The target is a bacterial GyrI-like small molecule binding domain-containing protein.

Target sequence: MKDMDLLPRLKELYLPPAEDFVLVDVPDMRYVSIEGRGAADRSALDHAVKWLFAVIHPMKRIARQRMGKHFVEPPLEGLWWADDVQDFICGNREKLNWRMMIVYEPDWLTARMFKDGVAAAKARLGEPPAGLRLERYHEGLSVQIMHVGPPSAEAATIARLHREFLPAHNLVPNGHHHEIYLTDPNRVAPQKQKTVLRQPVRASCQARIGSSRFVEVNGLPRPHPSPSRADPGKPLIRR

Starting minibinder sequence: MSKEKIREIIKELIEVFGGESRERLVEIYEELENSDLSEEILERFKKSAKEVQEEDMLTYNILLDLVELLEEEIESN

Co-folded model of the target and the binder:
Amino acid sequence: MKDMDLLPRLKELYLPPAEDFVLVDVPDMRYVSIEGRGAADRSALDHAVKWLFAVIHPMKRIARQRMGKHFVEPPLEGLWWADDVQDFICGNREKLNWRMMIVYEPDWLTARMFKDGVAAAKARLGEPPAGLRLERYHEGLSVQIMHVGPPSAEAATIARLHREFLPAHNLVPNGHHHEIYLTDPNRVAPQKQKTVLRQPVRASCQARIGSSRFVEVNGLPRPHPSPSRADPGKPLIRR
Amino acid sequence: MSKEKIREIIKELIEVFGGESRERLVEIYEELENSDLSEEILERFKKSAKEVQEEDMLTYNILLDLVELLEEEIESN
Repeated sequence: MKDMDLLPRLKELYLPPAEDFVLVDVPDMRYVSIEGRGAADRSALDHAVKWLFAVIHPMKRIARQRMGKHFVEPPLEGLWWADDVQDFICGNREKLNWRMMIVYEPDWLTARMFKDGVAAAKARLGEPPAGLRLERYHEGLSVQIMHVGPPSAEAATIARLHREFLPAHNLVPNGHHHEIYLTDPNRVAPQKQKTVLRQPVRASCQARIGSSRFVEVNGLPRPHPSPSRADPGKPLIRR
Repeated sequence: MSKEKIREIIKELIEVFGGESRERLVEIYEELENSDLSEEILERFKKSAKEVQEEDMLTYNILLDLVELLEEEIESN
């Protein structure tokens, strides 16, 4: 057994190439997460991020001291979506919903340890954001790329994904836009910033003619995953 | 965690990362192979971690975690 846990499938999930979109089948994973609305006022988002790390940092110390185990501090991740997809495409930040999250793997990190981490953070920070929770999320088949550059250049990459790559591969969106932040924007010049851009997808029904493809496509986008209470069930893993 | 185990972790990371991050990891790996663990070597690793902080936080955080493991190894001797 390793005494130091790296991020799950580090190269495949966190270090995609910058030159090309790649497919990945993202497994069911646990996250500490906080959901919110509106990005025009960054104070709620900044508060959420502060809390995510305030929970996880004591867990690193506890794991080392009590269990002789170590895990790499995970990067910040975010899911982004709008109730109206046009608000997402147009970048209407006041109407975006967000879920900021960090991975809570490996499996020896328990729900009890999460609750203890929250209690320790409350002693320093007061009451947690209302949406703070431990949850599982099975993102599934996705397309991703390493975006190197300023946030303003992400729109062009996202547009190329949706207008060119997905249609060319008979894929449609199947979940929330996902970003993994590998650089600190306060320390790194915009042109050197690194963000994994990921879009969950499914096969397009328009590429299949016949009764079996009709059953697979219902014409509705995959529902936004709701935060769920702890559910240890294992989802089906596709390869 | 022993120095040998830390070296094996670094070896795995060298296969994952490219560019300057890989170069820093190779330097650390080779130094640990050729030298006894010391405070001077530890300070060089801390400096190497700072050099990649502006490149990416994932590599930076991994190097900081490796520094902590090396500190613990020094203290346990």

Every structure and binding outcome described here is computed, not measured in an experiment.

The first step changes binder Arg7 to Lys, at a helix 1 position with no lasting target contact. The change seems to do nothing to predicted binding. Lysine keeps the positive charge and makes no steady contact either, so the starting design remains the baseline, the best design so far.

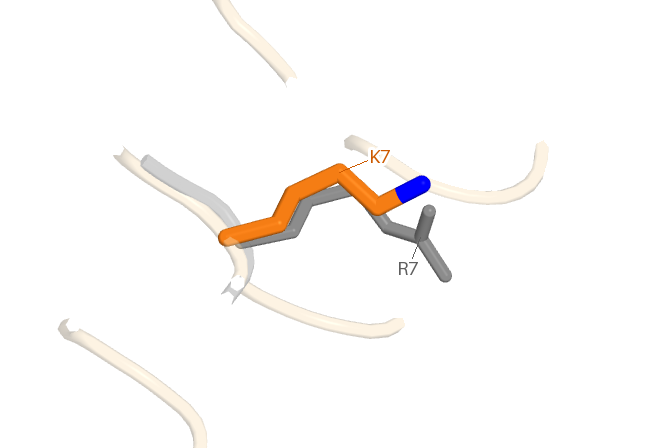
Arg7 to Lys, with the old side chain gray and the new one orange; target residues, blue in close-ups, are too distant to appear here. The close-ups each come from a single predicted structure, whose polar contacts are dashed; a bond that most other predictions lack is treated as absent in the text.

In helix 4, Asn61 rests against target Glu73, and this step changes it to Glu. Probably, the substitution leaves the binder holding the target far less tightly in the model. No reliable bound arrangement emerges, perhaps because the new carboxylate repels Glu73. Asn61 stays.

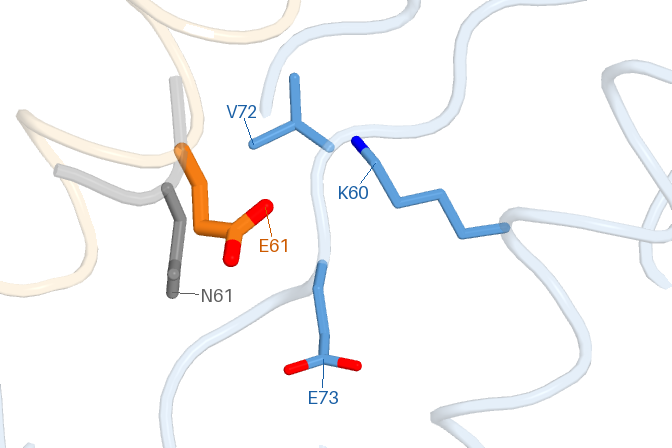
Asn61 to Glu, with target Lys60, Val72 and Glu73.

Next comes Glu12 to Ile, replacing a helix 1 residue that has no consistent partner on the target. The computed verdict is greatly reduced binding. The binder cannot be placed with confidence, a result the old contacts do not explain, and Glu12 is kept.

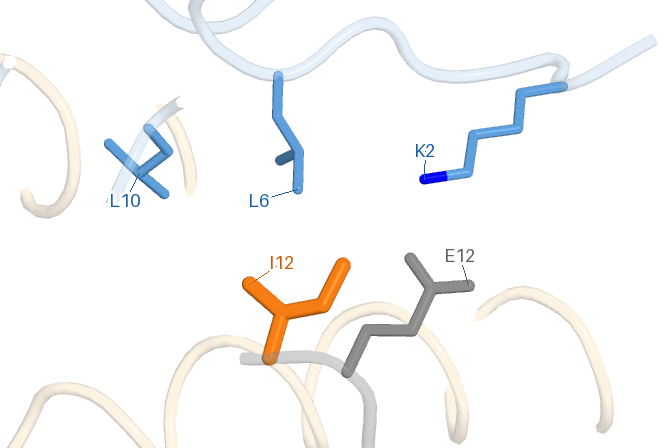
Glu12 to Ile, with target Lys2, Leu6 and Leu10.

Three helix 4 substitutions follow together: Ile62 to Phe, Asp65 to Ala and Glu71 to Lys. Ile62 touches target Val72, Asp65 meets target Met4 and forms a salt bridge with Lys60, and Glu71 has no steady contact. The combination seems to hurt predicted binding severely and is discarded. It yields no dependable complex, and the loss cannot be assigned to any one substitution.

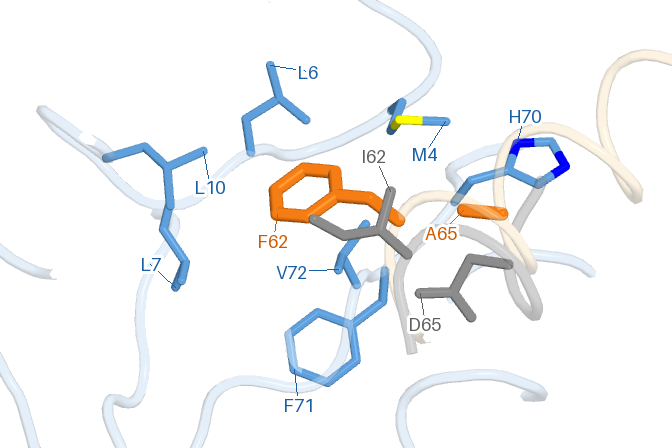
Asp65 to Ala and Ile62 to Phe, with target Met4, Leu6, Leu10 and Val72.

Leu58 to Trp enlarges a helix 4 side chain nestled among target Leu7, Leu10 and Leu182. The binder is predicted to bind much less tightly, with no convincing docked position. The indole ring is likely too bulky for this cluster of leucines, although it shares their hydrophobic character. Leu58 remains.

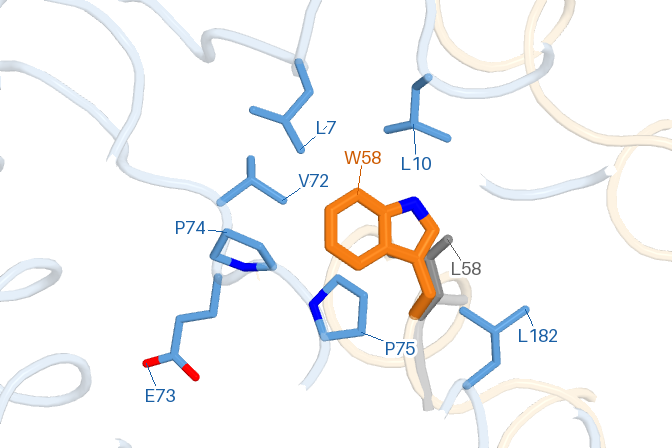
Leu58 to Trp, with target Leu7, Leu10, Pro75 and Leu182.

Farther along helix 4, Leu69 to Trp replaces a residue lying against target His70. The predicted verdict is reduced binding, so leucine stays. Tryptophan keeps His70 and also reaches target Asp3 and Met4. These contacts do not explain the loss, but they show that touching more residues need not improve a design.

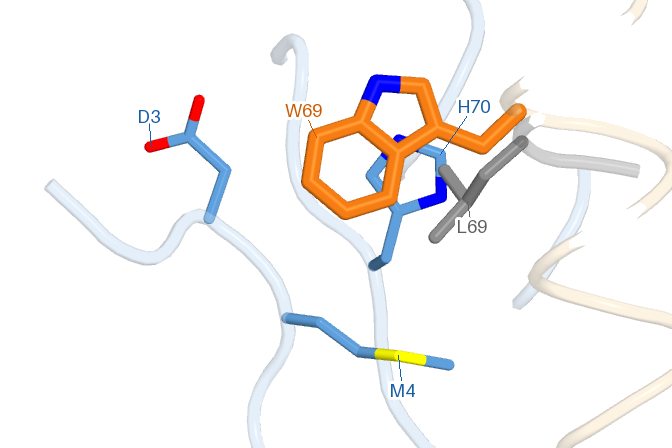
Leu69 to Trp, with target Asp3, Met4 and His70.

Ile62 to Phe is now tried alone, at the position touching target Val72. The change seems to hurt modelled binding and is dropped. The ring contacts target Met4, Leu6, Leu10 and Val72, while binder Asn61 loses its contact with target Glu73. Fitting the ring may disturb its neighbours without offering a polar interaction in return.

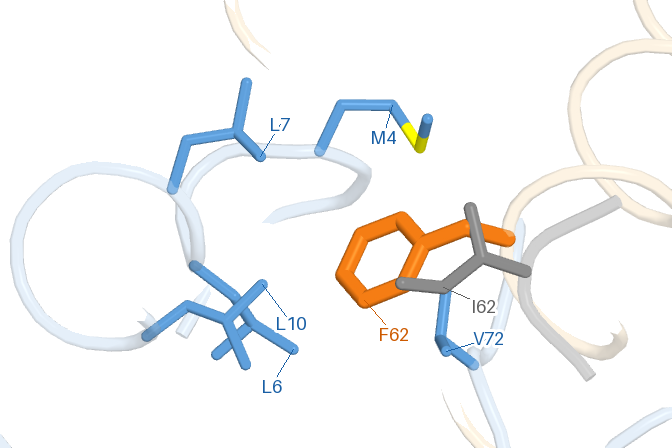
Ile62 to Phe, with target Met4, Leu6, Leu10 and Val72.

Asp65 to Gly removes the helix 4 side chain that touches target Met4 and pairs with Lys60. Probably, this leaves the modelled binder binding more tightly, and it becomes the baseline. Glycine only grazes those two residues. Binder Glu68 switches its salt bridge from target Arg64 to Lys60, Asp56 pairs with target Lys194, and Asn61 trades packing for a hydrogen bond to the backbone of target Glu73. Although Leu58 loses target Leu7, less bulk at position 65 may let the helix settle more favorably.

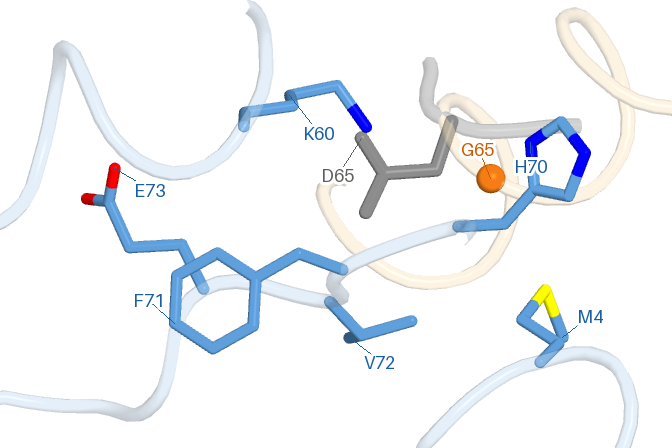
Asp65 to Gly, with target Met4, Lys60, His70 and Glu73.

The next step combines Arg7 to Lys, Met57 to Ile and Ile62 to Tyr. Arg7 has no steady partner, and Ile62 now touches target Leu6. Met57, in helix 4, shares a backbone hydrogen bond with target Leu182 and lies against Thr183 and Asp184. The computed verdict is improved binding, and all three enter the baseline.

Lys7 remains unengaged, while Ile57 keeps the old contacts and adds packing against Leu182. Tyr62 sits against target Leu6, Leu10 and Val72 and hydrogen bonds to the backbone of Leu7. Its hydroxyl could supply what phenylalanine lacks, but the accompanying substitutions and the presence of Gly65 prevent a clean comparison.

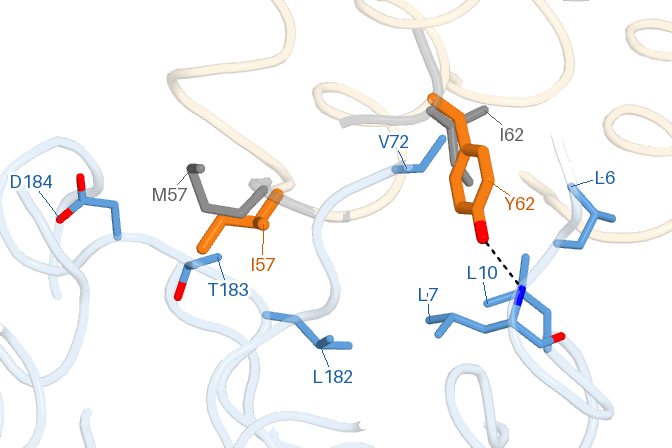
Met57 to Ile and Ile62 to Tyr, with target Leu6, Leu7, Leu10, Val72 and Leu182.

Glu55 to Asn, Ile57 to Asn and Tyr62 to Asp come as a set. Glu55, in helix 3, only brushes target Thr183, Val188 and Lys194, while the other two make the contacts just described. The set seems to hurt predicted binding badly and is not kept. No trustworthy placement is found, plausibly because polar groups now face hydrophobic surfaces, though the individual effects are unknown.

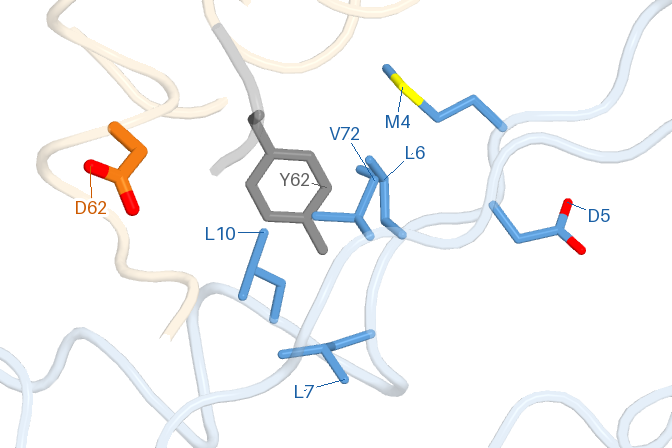
Tyr62 to Asp, with target Leu6, Leu7, Leu10 and Val72.

At the binder's N-terminus, Met1 to Phe alters a loop residue that scarcely reaches target Asp3. The variant is expected to bind less tightly, so Met1 stays. Phenylalanine lies against Asp3, and binder Glu12 loses a contact with target Leu6. A nonpolar ring beside an acidic residue may be poor compensation.

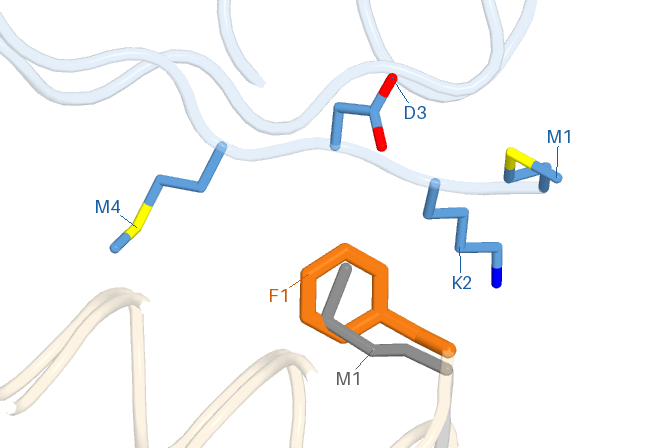
Binder Met1 to Phe, with target Lys2, Asp3 and Met4.

Val52 to Ser changes a helix 3 residue with no persistent target contact. The predicted verdict is improved binding, and Ser52 joins the baseline. Serine has no steady partner either, but binder Gln53 gains a hydrogen bond to target Arg187, Glu68 meets target His70, and Glu71 pairs with target Arg64, while Ile9 leaves target Met4. The benefit is presumably indirect, perhaps a small adjustment of the helices.

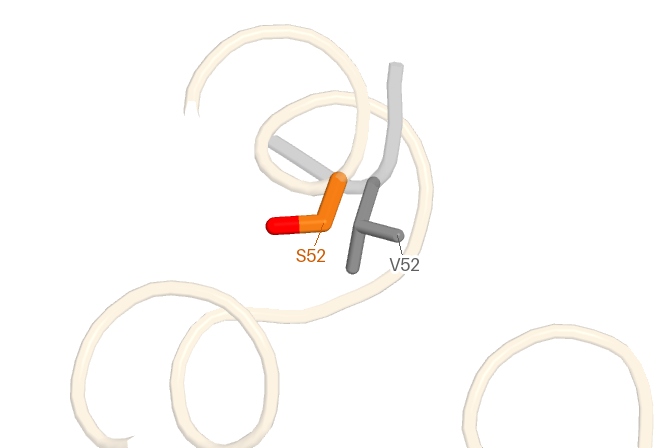
Val52 to Ser, with no target residue near enough to draw.

Ile57 to Met, Leu66 to Lys and Glu71 to Asn are then made together in helix 4. Ile57 engages target Leu182 and Asp184, Leu66 touches target Met4, and Glu71 pairs with target Arg64. The changes seem to hurt computed binding greatly, leaving no credible complex, and the baseline stands. Since earlier designs tolerate Met57, suspicion falls on the other two, particularly the charge beside hydrophobic Met4, but neither is isolated.

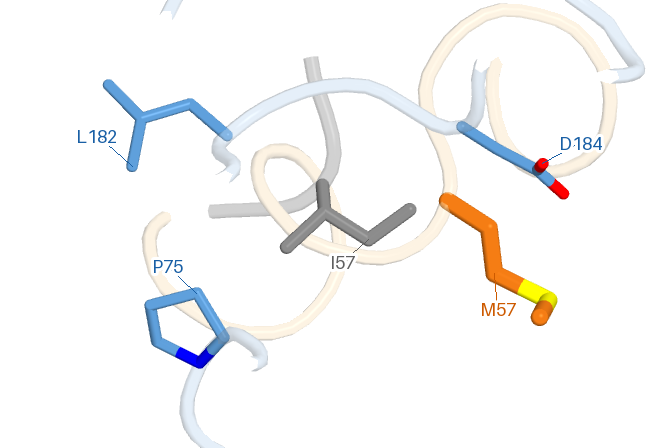
Ile57 to Met, with target Pro75, Leu182 and Asp184.

In the loop before helix 4, Asp56 to Tyr replaces the salt bridge partner of target Lys194. Probably, the modelled binder binds about as tightly as before. Tyrosine lies against target Leu15, Leu182 and Lys194, but binder Phe17 and Leu58 lose some packing against target leucines. Gains and losses may cancel, and Asp56 is retained.

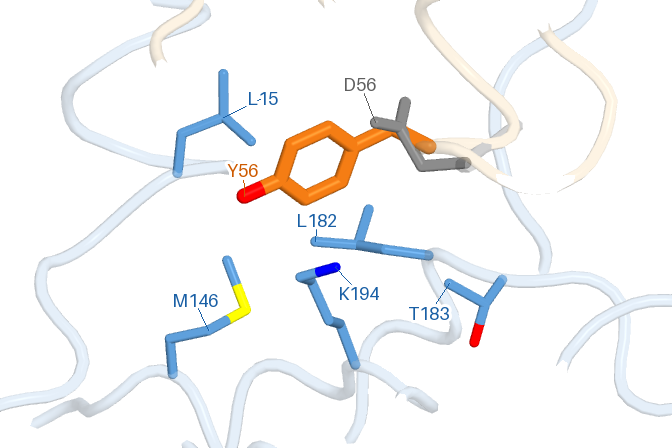
Asp56 to Tyr, with target Leu15, Leu182 and Lys194.

Leu13 to Tyr alters a helix 1 residue that leans on target Leu6. The modelled verdict is reduced binding, and leucine stays. Tyrosine instead touches target Leu7 and hydrogen bonds to His70. The binder shifts, losing the polar links from its Glu12 and Glu15 to target Lys2 and Lys11, which suggests that the larger ring displaces helix 1.

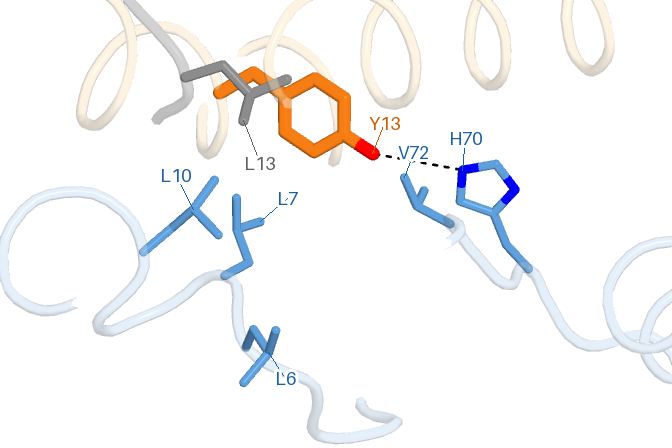
Leu13 to Tyr, with target Leu6, Leu7 and His70.

Glu71 to Tyr exchanges a helix 4 residue that pairs with target Arg64. The change seems to do little to predicted binding and is not adopted. Tyrosine finds no lasting partner, so this salt bridge appears dispensable, possibly because binder Glu72 also pairs with Arg64.

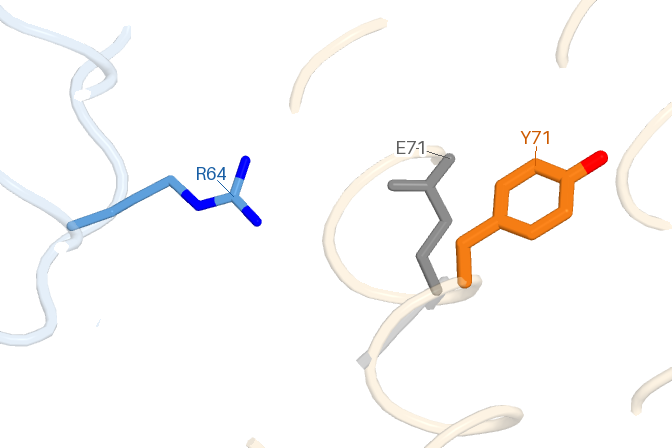
Glu71 to Tyr, with target Arg64.

Gly65 to Ser adds a small side chain where the binder just skims target Met4 and Lys60. The variant is predicted to bind about as tightly, and Gly65 stays. Serine lightly brushes the same residues plus target His70, Phe71 and Val72, consistent with room for a small, uncharged group.

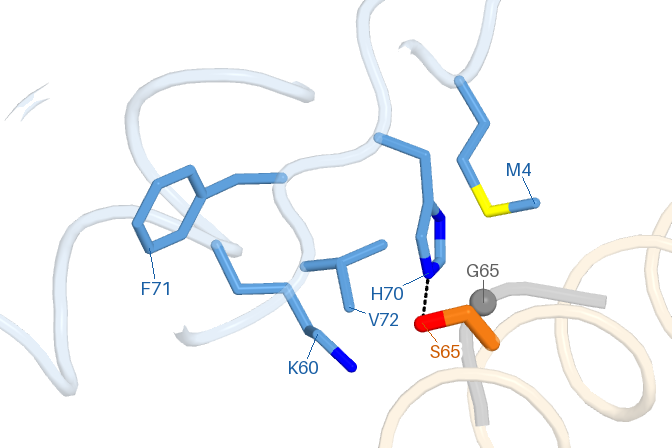
Gly65 to Ser, with target Met4, Lys60, His70, Phe71 and Val72.

Glu68 to Thr shortens a helix 4 residue that pairs with target Lys60, hydrogen bonds to His70 and touches Arg64. The computed verdict is essentially unchanged binding, so the baseline holds. Threonine retains only packing against His70. The lost polar interactions may be worth little because water competes for the same groups.

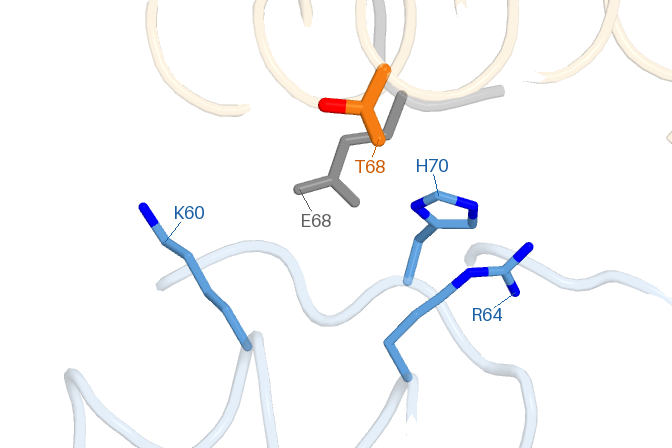
Glu68 to Thr, with target Lys60, Arg64 and His70.

The best design overall carries Arg7 to Lys, Val52 to Ser, Met57 to Ile, Ile62 to Tyr and Asp65 to Gly. It has a confidently modelled interface and is predicted to bind far better than the starting design.

Final sequence: MSKEKIKEIIKELIEVFGGESRERLVEIYEELENSDLSEEILERFKKSAKESQEEDILTYNYLLGLVELLEEEIESN

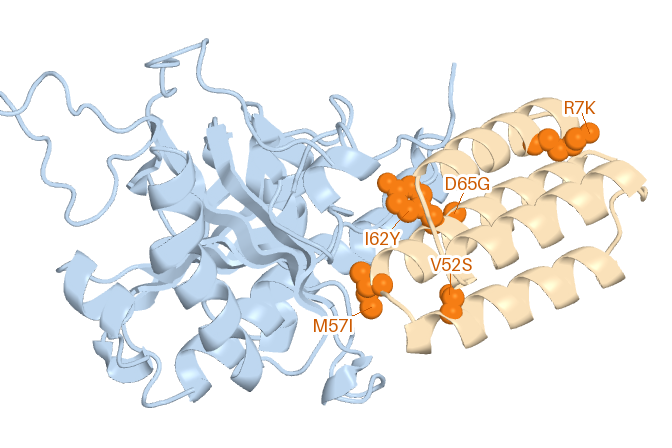
The final complex, with the target pale blue, the binder pale orange and side chains that differ from the start as orange spheres.

The predictions favor a binder that covers target Met4, Leu6, Leu10, Leu15, Val72 and Leu182 with closely fitting hydrophobic side chains. Binder Leu13, Val16, Phe17, Ile57, Leu58, Leu66 and Leu69 supply these, joined by Tyr62 with its hydrogen bond to the target backbone. Around this core, the models favor neutral Asn61 beside target Glu73, Gly or Ser at position 65, and Ser at position 52. Acidic residues at binder positions 56, 68 and 71 complement the target's positive charges, but each appears individually replaceable.

The predictions disfavor aromatic replacements at binder positions 1, 13, 58 and 69, Phe alone at 62, Glu at 61 and Ile at 12. Less certainly, because the evidence comes from combined substitutions, they also argue against Asn at 57 and charged side chains at 62 and 66.